The binder covered a mostly helical surface of a bacterial polymerase nucleotidyl transferase domain-containing protein, where leucines and a methionine lay among polar and charged side chains. All structures and outcomes here are computed predictions, not experimental results.

Target sequence: MMLREQQKVNLKIILTERLKISYSEIAEFCQRWNITELALFGSVLREDFHPNSDIDILVVYDSSCQLTLSKLLDMQEELEIKFGRAVDLVEKAMIKNPYRLANILNTYQVIYAKQ

Starting minibinder, 71 residues: NLVRVEFEFEGERFTAVMSLDTLRFDFLRHLRKIPVEAGSGRVITVKEVTKDPRFRKAFLDAADRVLRENQ

The two are predicted to dock like this:
Amino acid sequence: MMLREQQKVNLKIILTERLKISYSEIAEFCQRWNITELALFGSVLREDFHPNSDIDILVVYDSSCQLTLSKLLDMQEELEIKFGRAVDLVEKAMIKNPYRLANILNTYQVIYAKQ
Amino acid sequence: NLVRVEFEFEGERFTAVMSLDTLRFDFLRHLRKIPVEAGSGRVITVKEVTKDPRFRKAFLDAADRVLRENQ
Repeated sequence: MMLREQQKVNLKIILTERLKISYSEIAEFCQRWNITELALFGSVLREDFHPNSDIDILVVYDSSCQLTLSKLLDMQEELEIKFGRAVDLVEKAMIKNPYRLANILNTYQVIYAKQ
Repeated sequence: NLVRVEFEFEGERFTAVMSLDTLRFDFLRHLRKIPVEAGSGRVITVKEVTKDPRFRKAFLDAADRVLRENQ
């Protein structure tokens, strides 16, 4: 379908041109921070993305590890340095609004999943 | 549903008040805007919170404690 084909092309472009990062760099980051899944959502996946847009990132943290606000902030700051742009990092279990969560899960693009 | 994040840093007490929803769901995006009140009564700006990594850690550790207590 057209949207699926556009998303495949957009993901390659997103990683190389918008984020300037390889899949292996994303995997290394996730492994080091005990992230089991990392996905993009929001405007970074769309044509209305612009120079001042944040990079919206959804992560799933390993449930056997303790996530703290300090770790989340360090993760976000590391990504901001790497991308050269503001990053809005959210952890899936910390999303309160079920309509926001549903919208993210209907529109997101997973780029890393453990195993 | 307001919570108090209280901590000591270098012998001085600090307090930040925020909604539990902010602490649970929006803390990172609001961190630079959260007013922190010093023991003198002076309200500290986001610049002061973000400039000193040791202060930031004390604040975040206290915020994590409150978050755990309100799960």

From binder helix 1, F27, L28 and L31 covered the target's leucine patch of L69, L72 and L73, while F25 and D21 reached the stretch from target M94 to K96. Binder helix 3 ran along target T68 to E77, with an R56 salt bridge at one end and a D64 hydrogen bond at the other. Each mutant was made from the best design so far, called the template.

## Mutant 1

Adding E6D, R24A and F25Y to the binder was predicted to tighten binding. In helix 1, Y25 kept the phenylalanine's contacts with target M94 and K96 but not I95, and A24 only grazed M94, as the arginine had. Position 6, in strand 1, stayed off the interface. Elsewhere, binder L28 gained target Q76, and binder L67 lost target L69. A ring with a polar tip may suit a site shared by methionine and lysine, but no mutation could be credited alone. This mutant became the template.

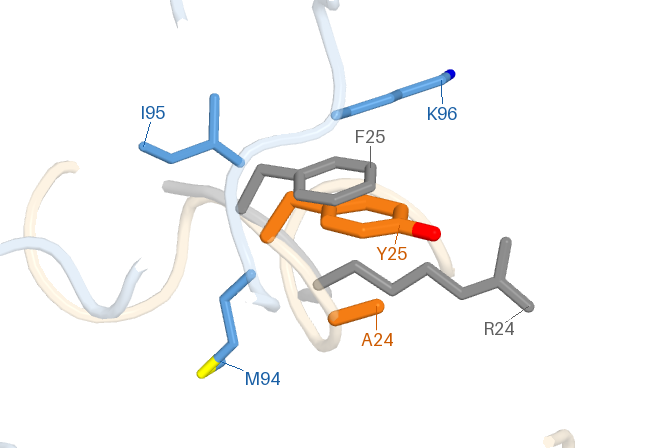
F25Y and R24A beside target M94, I95 and K96, with old side chains gray, new ones orange and target residues blue. Each close-up shows one of several predicted models, with close polar atoms joined by dashes; the text counts only contacts that most of the models share.

## Mutant 2

The binder with D21S and D64Q was a far weaker predicted hit than the template. D21 in helix 1 had formed a salt bridge with target K96, and D64 in helix 3 had rested against target T68 and L69, hydrogen bonding to the L69 backbone. The mutant could not be placed reliably, so the damage could not be traced to either site.

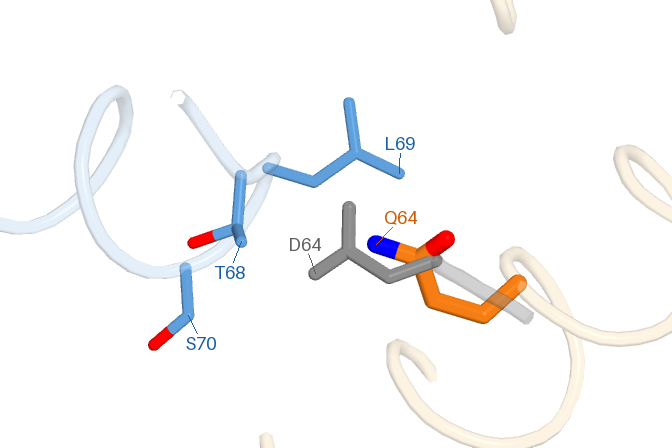
D64Q beside target T68, L69 and S70.

## Mutant 3

With D64Q and R68D introduced, the computed verdict for binding was improvement. Q64 kept target T68 and the hydrogen bond to the L69 backbone, though it no longer packed against L69. One helical turn along, D68 gave up the arginine's faint touch on target Q66. Binder L67 regained target L69 and binder L28 reached target L89, while binder R29 lost its salt bridge to target D88.

D64Q had now appeared in both a loss and a gain, which suggested that its effect depended on the accompanying mutation. Both mutations joined the template.

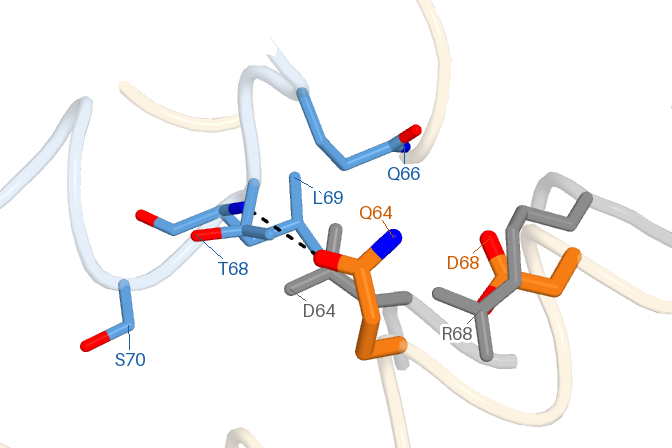
D64Q and R68D beside target Q66, T68, L69 and S70.

## Mutant 4

The predicted effect of E8V and A16S on binding, judged against the template, was an improvement. Neither position, in strands 1 and 2, held a steady target contact before or after, so the interface did not explain the gain. Valine favors β-strands and may have steadied the fold, although its share could not be separated from the serine's. Both were carried forward.

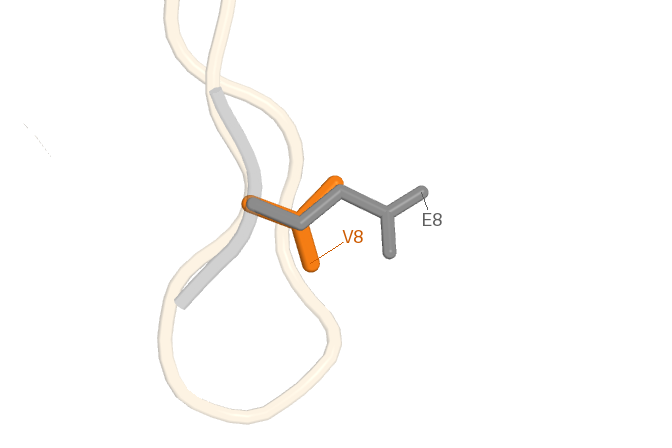
E8V, with no target residue near enough to draw.

## Mutant 5

Adding L2I and D21T left predicted binding about the same. Position 2, in strand 1, remained away from the target. T21 lost both the packing and the salt bridge with target K96, suggesting that this charge pair was dispensable. The template was kept.

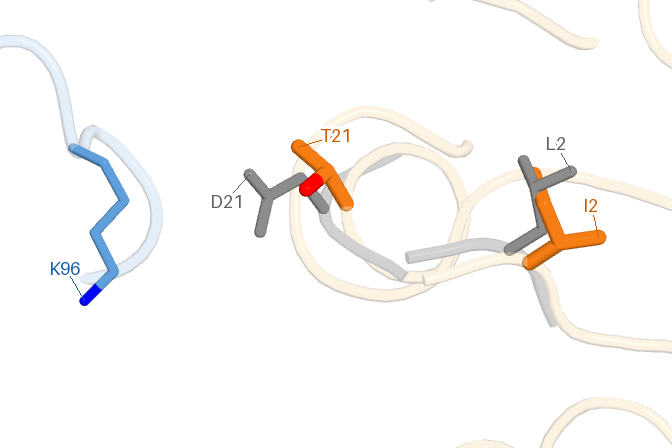
D21T and L2I, with target K96.

## Mutant 6

The binder with D21P and L67F was modelled as a weaker hit than the template. P21 lost target K96, while F67 in helix 3 lay against target L69 as the leucine had. Since mutant 5 had tolerated losing K96, proline's backbone constraints or phenylalanine's bulk seemed likelier causes. Neither mutation was retained.

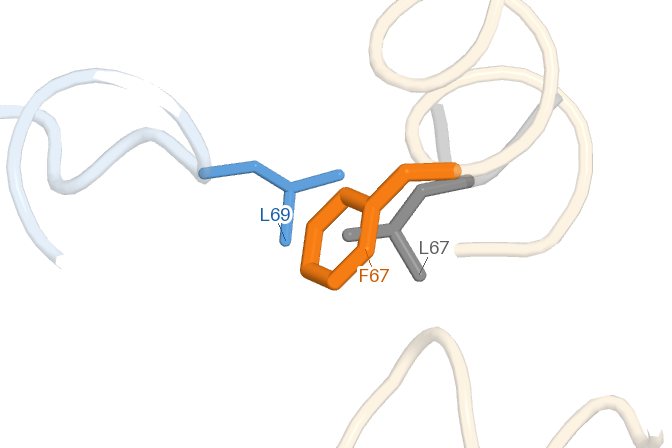
L67F beside target L69.

## Mutant 7

With L31I and R56P introduced, the computed verdict for binding was severe impairment. L31 had only brushed target L73 and Q76, but R56 had leaned on L73 and formed salt bridges with target D74 and E77. No dependable pose emerged. Proline removed that charge and could have distorted helix 3, making it the likelier, though unproven, cause.

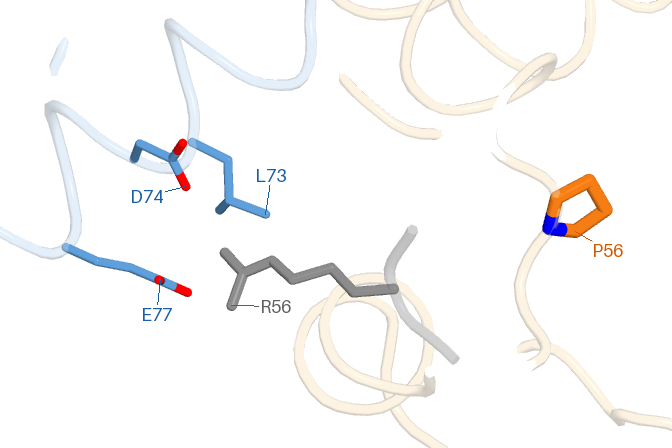
R56P laid onto the template's pose, beside target L73, D74 and E77.

## Mutant 8

The predicted effect of Y25F, A38G and T45P on binding was a large reduction. F25 still lay against target M94 and K96, and positions 38 and 45, in strands 3 and 4, stayed off the interface. Binder L31 gained target L73, binder R32 bonded to target E80 and the V87 backbone, and binder R29 stopped packing against target R100. These contacts did not account for so large a loss. Glycine and proline both tend to destabilize strands, so the fold may have suffered, though the missing hydroxyl could also have mattered.

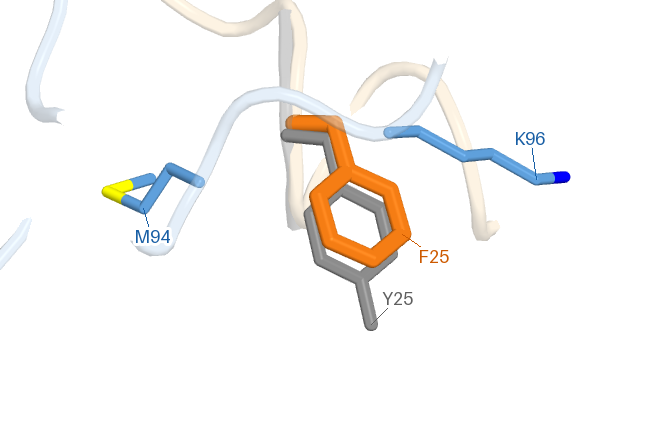
Y25F beside target M94 and K96.

## Mutant 9

Adding L28R and L60Y was predicted to make binding far weaker. L28 had nestled among target L72, L73, Q76 and L89, and L60 in helix 3 had sat against target S70. The mutant's placement was uncertain. A charge in the leucine patch, a large ring against the small serine, or both could have spoiled the fit.

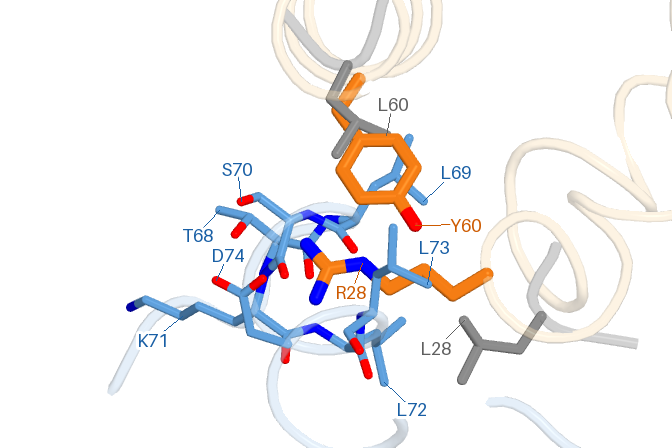
L28R and L60Y laid onto the template's pose, beside target T68 through D74.

## Mutant 10

The binder with Y25F and F27H was a far weaker predicted hit. H27 lost the phenylalanine's contact with target L69 and only skimmed target R100. The pose shifted, with F25 keeping target M94 but trading K96 for L69 and L72. Binder D26 and R32 formed salt bridges with target R100 and E80, respectively, while binder D21 lost its bridge to K96. The new charge pairs apparently did not compensate, perhaps because histidine was too polar to cover L69.

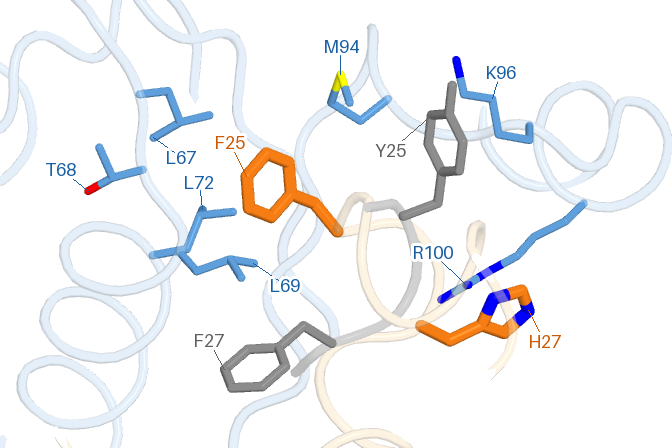
Y25F and F27H among target residues including L69, L72, M94, K96 and R100.

## Mutant 11

With N1E, D21E and Q64D introduced, the modelled verdict for binding was severe impairment. The terminal residue stayed clear of the target, and E21 barely reached target K96. D64 kept target T68 and the backbone hydrogen bond and added packing against L69, so the contacts explained little. Aspartate had served here when binder position 68 was arginine; with D68 now a turn away, repulsion within helix 3 was one possibility.

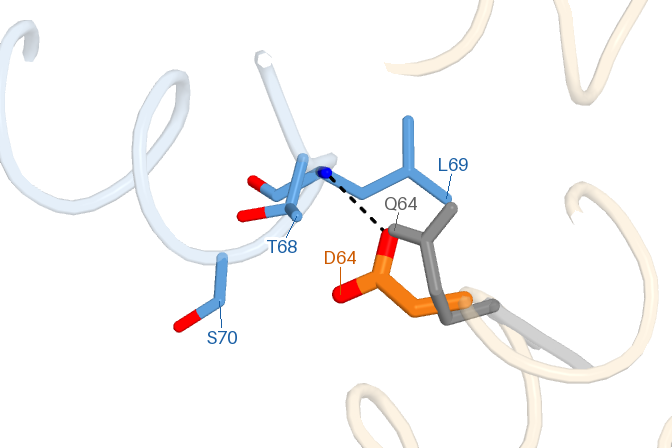
Q64D beside target T68, L69 and S70.

## Mutant 12

The computed effect of F27W, L31I and Q64D on binding was a large reduction. In the template, F27 and Q64 had both engaged target L69, with L31 at the fringe of target L73 and Q76. No trustworthy complex was obtained. Tryptophan may have been too large, β-branched isoleucine suits helices less well than leucine, and D64 again sat near binder D68.

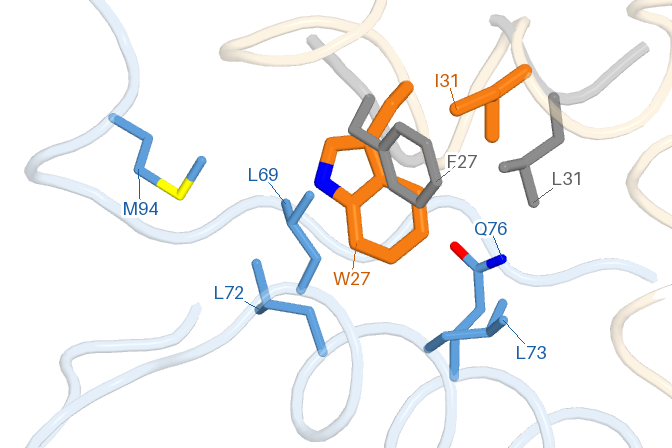
F27W and L31I beside target L69, L72, L73, Q76 and M94.

## Mutant 13

Adding D21S and D26N made little difference to predicted binding. S21 lost the salt bridge to target K96, and N26, also in helix 1, lost a glancing contact with target R100. This agreed with mutant 5 and suggested that losing the bridge had not by itself undone mutant 2. The template stayed unchanged.

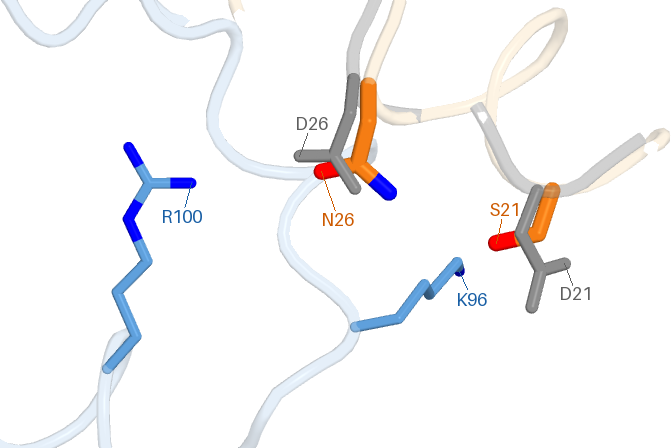
D21S and D26N beside target K96 and R100.

## Mutant 14

The binder with A24V, F27Y and Q64M was modelled as a far weaker hit. A24 had lightly touched target M94, while F27 and Q64 had met the side chain and backbone of target L69. The mutant found no convincing pose. Methionine lacks glutamine's hydrogen-bonding amide, tyrosine brought a hydroxyl toward a nonpolar site, and valine added bulk to helix 1; any could have contributed.

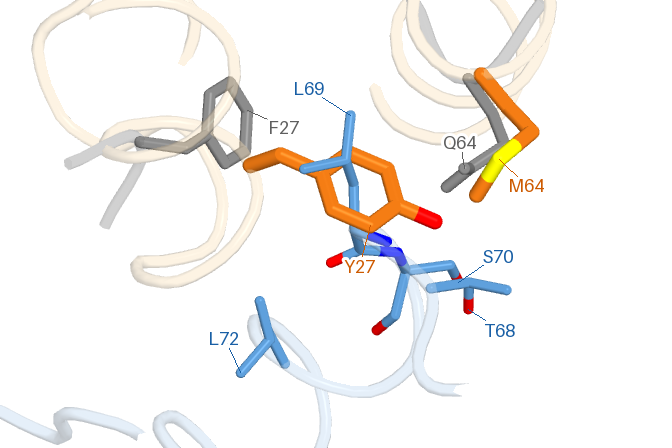
Q64M and F27Y laid onto the template's pose, beside target T68, L69, S70 and L72.

## Mutant 15

With D26E, F27L and L28N introduced, the predicted verdict for binding was severe impairment. D26 had hardly engaged target R100, whereas F27 and L28 together had covered target L69, L72, L73 and L89. The new contacts could not be assigned reliably. Shrinking one hydrophobic side chain and making its neighbor polar probably stripped much of that cover.

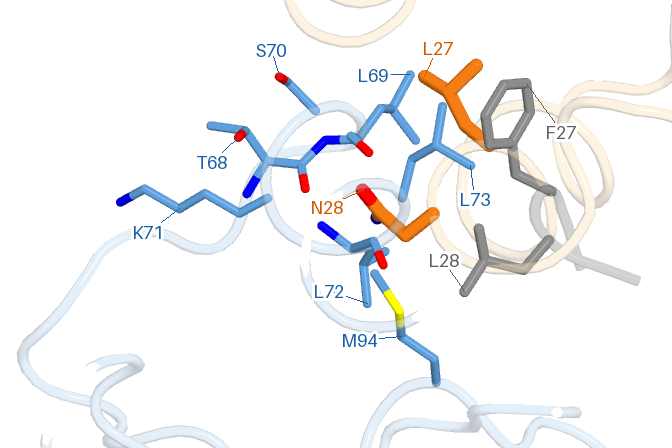
L28N and F27L laid onto the template's pose, beside target T68 through L73 and M94.

## Mutant 16

The expected effect of F27L, R29E and R56H on binding was a large reduction. R29 in helix 1 had lain against target R100 despite their like charges, so glutamate could in principle have helped. No secure pose was found, however. Any benefit may have been outweighed by losing the ring on target L69 and the arginine that bridged target D74 and E77.

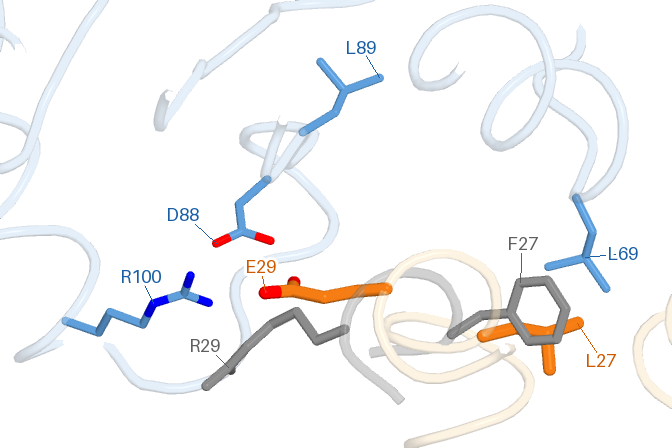
R29E and F27L laid onto the template's pose, beside target L69, D88, L89 and R100.

## Mutant 17

Adding L31Q and L60Y was predicted to weaken binding greatly. L31 had bordered target L73 and Q76, and L60 had rested on target S70; the mutant's binding mode was unresolved. This second large loss involving L60Y hinted at limited room near S70, though polar glutamine might also have disturbed packing around helix 1.

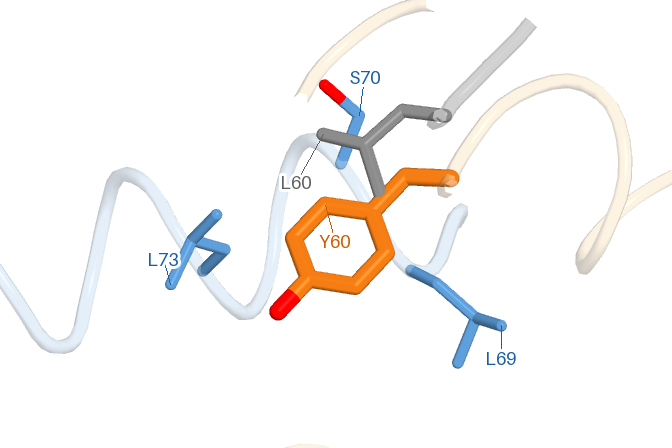
L60Y beside target L69, S70 and L73.

## Mutant 18

The binder with A24D and Y25R was a far weaker computed hit than the template. D24 still grazed target M94, and R25 met M94 and K96 as the tyrosine had, so the contacts alone gave no explanation. Two new charges beside a methionine, one of them also matching the lysine's charge, may have been costly.

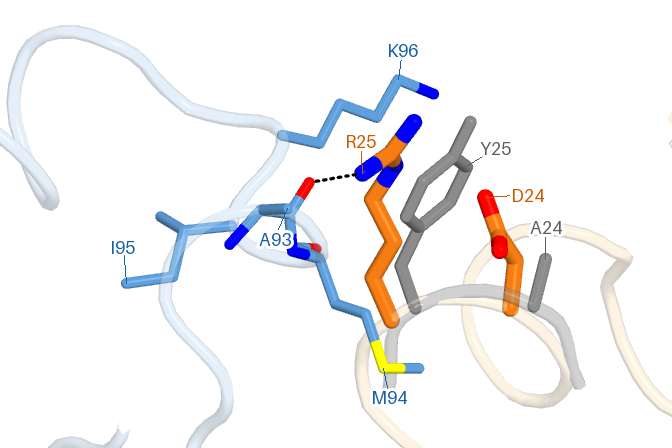
Y25R and A24D beside target A93 through K96.

## Mutant 19

With F27N and A63E introduced, the predicted verdict for binding was severe impairment. F27 had covered target L69, and A63 in helix 3 had just reached it. The mutant could not be positioned with confidence. Surrounding that leucine with an amide and a carboxylate plausibly dismantled its hydrophobic seat.

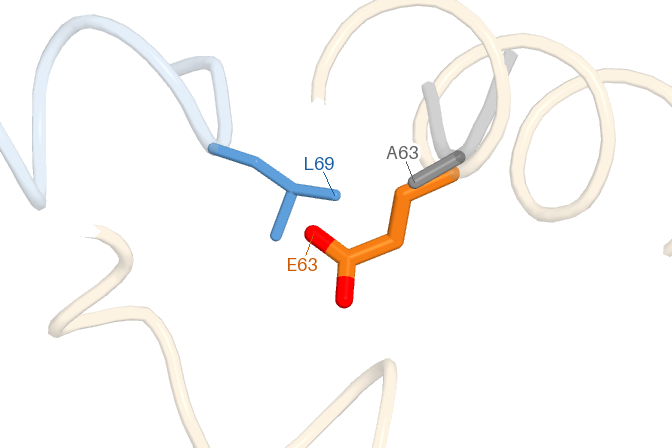
A63E laid onto the template's pose, beside target L69.

## The final design

Mutant 4 was the best design, predicted to bind far better than the start and with a confidently modelled interface. It carried E6D, E8V, A16S, R24A, F25Y, D64Q and R68D.

Final sequence: NLVRVDFVFEGERFTSVMSLDTLAYDFLRHLRKIPVEAGSGRVITVKEVTKDPRFRKAFLDAAQRVLDENQ

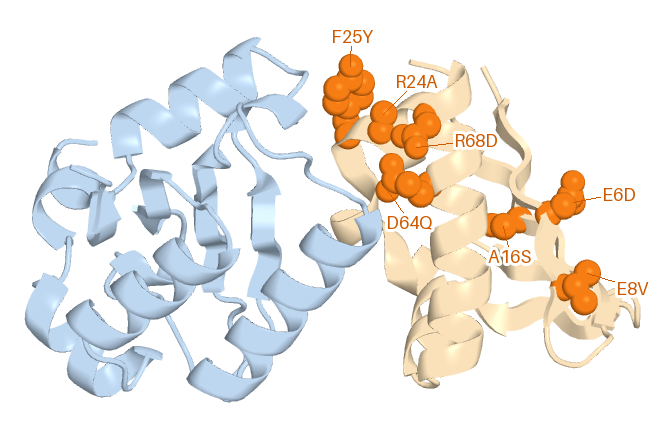
The whole final complex, with the target pale blue, the binder pale orange and side chains that differ from the start as orange spheres.

## What the target wanted

The predictions favored close hydrophobic cover of the target's leucines: binder L23, F27 and L67 around target L69, binder L28 against L72, L73 and L89, and binder T50 on L73. Every mutant replacing F27 or L28 fared far worse, though each carried other mutations too.

Around that core, they favored an aromatic residue at binder position 25 against target M94 and K96, arginine at 56 facing target D74 and E77, and leucine at 60 against target S70. At 64 they favored a hydrogen-bond acceptor for the target's L69 backbone, best as glutamine together with binder D68. Position 21 tolerated serine or threonine without its salt bridge.

The predictions argued against polar or oversized side chains in the leucine patch, charges at binder positions 24 and 25, acids at both 64 and 68, and proline or glycine within the binder's helices and strands.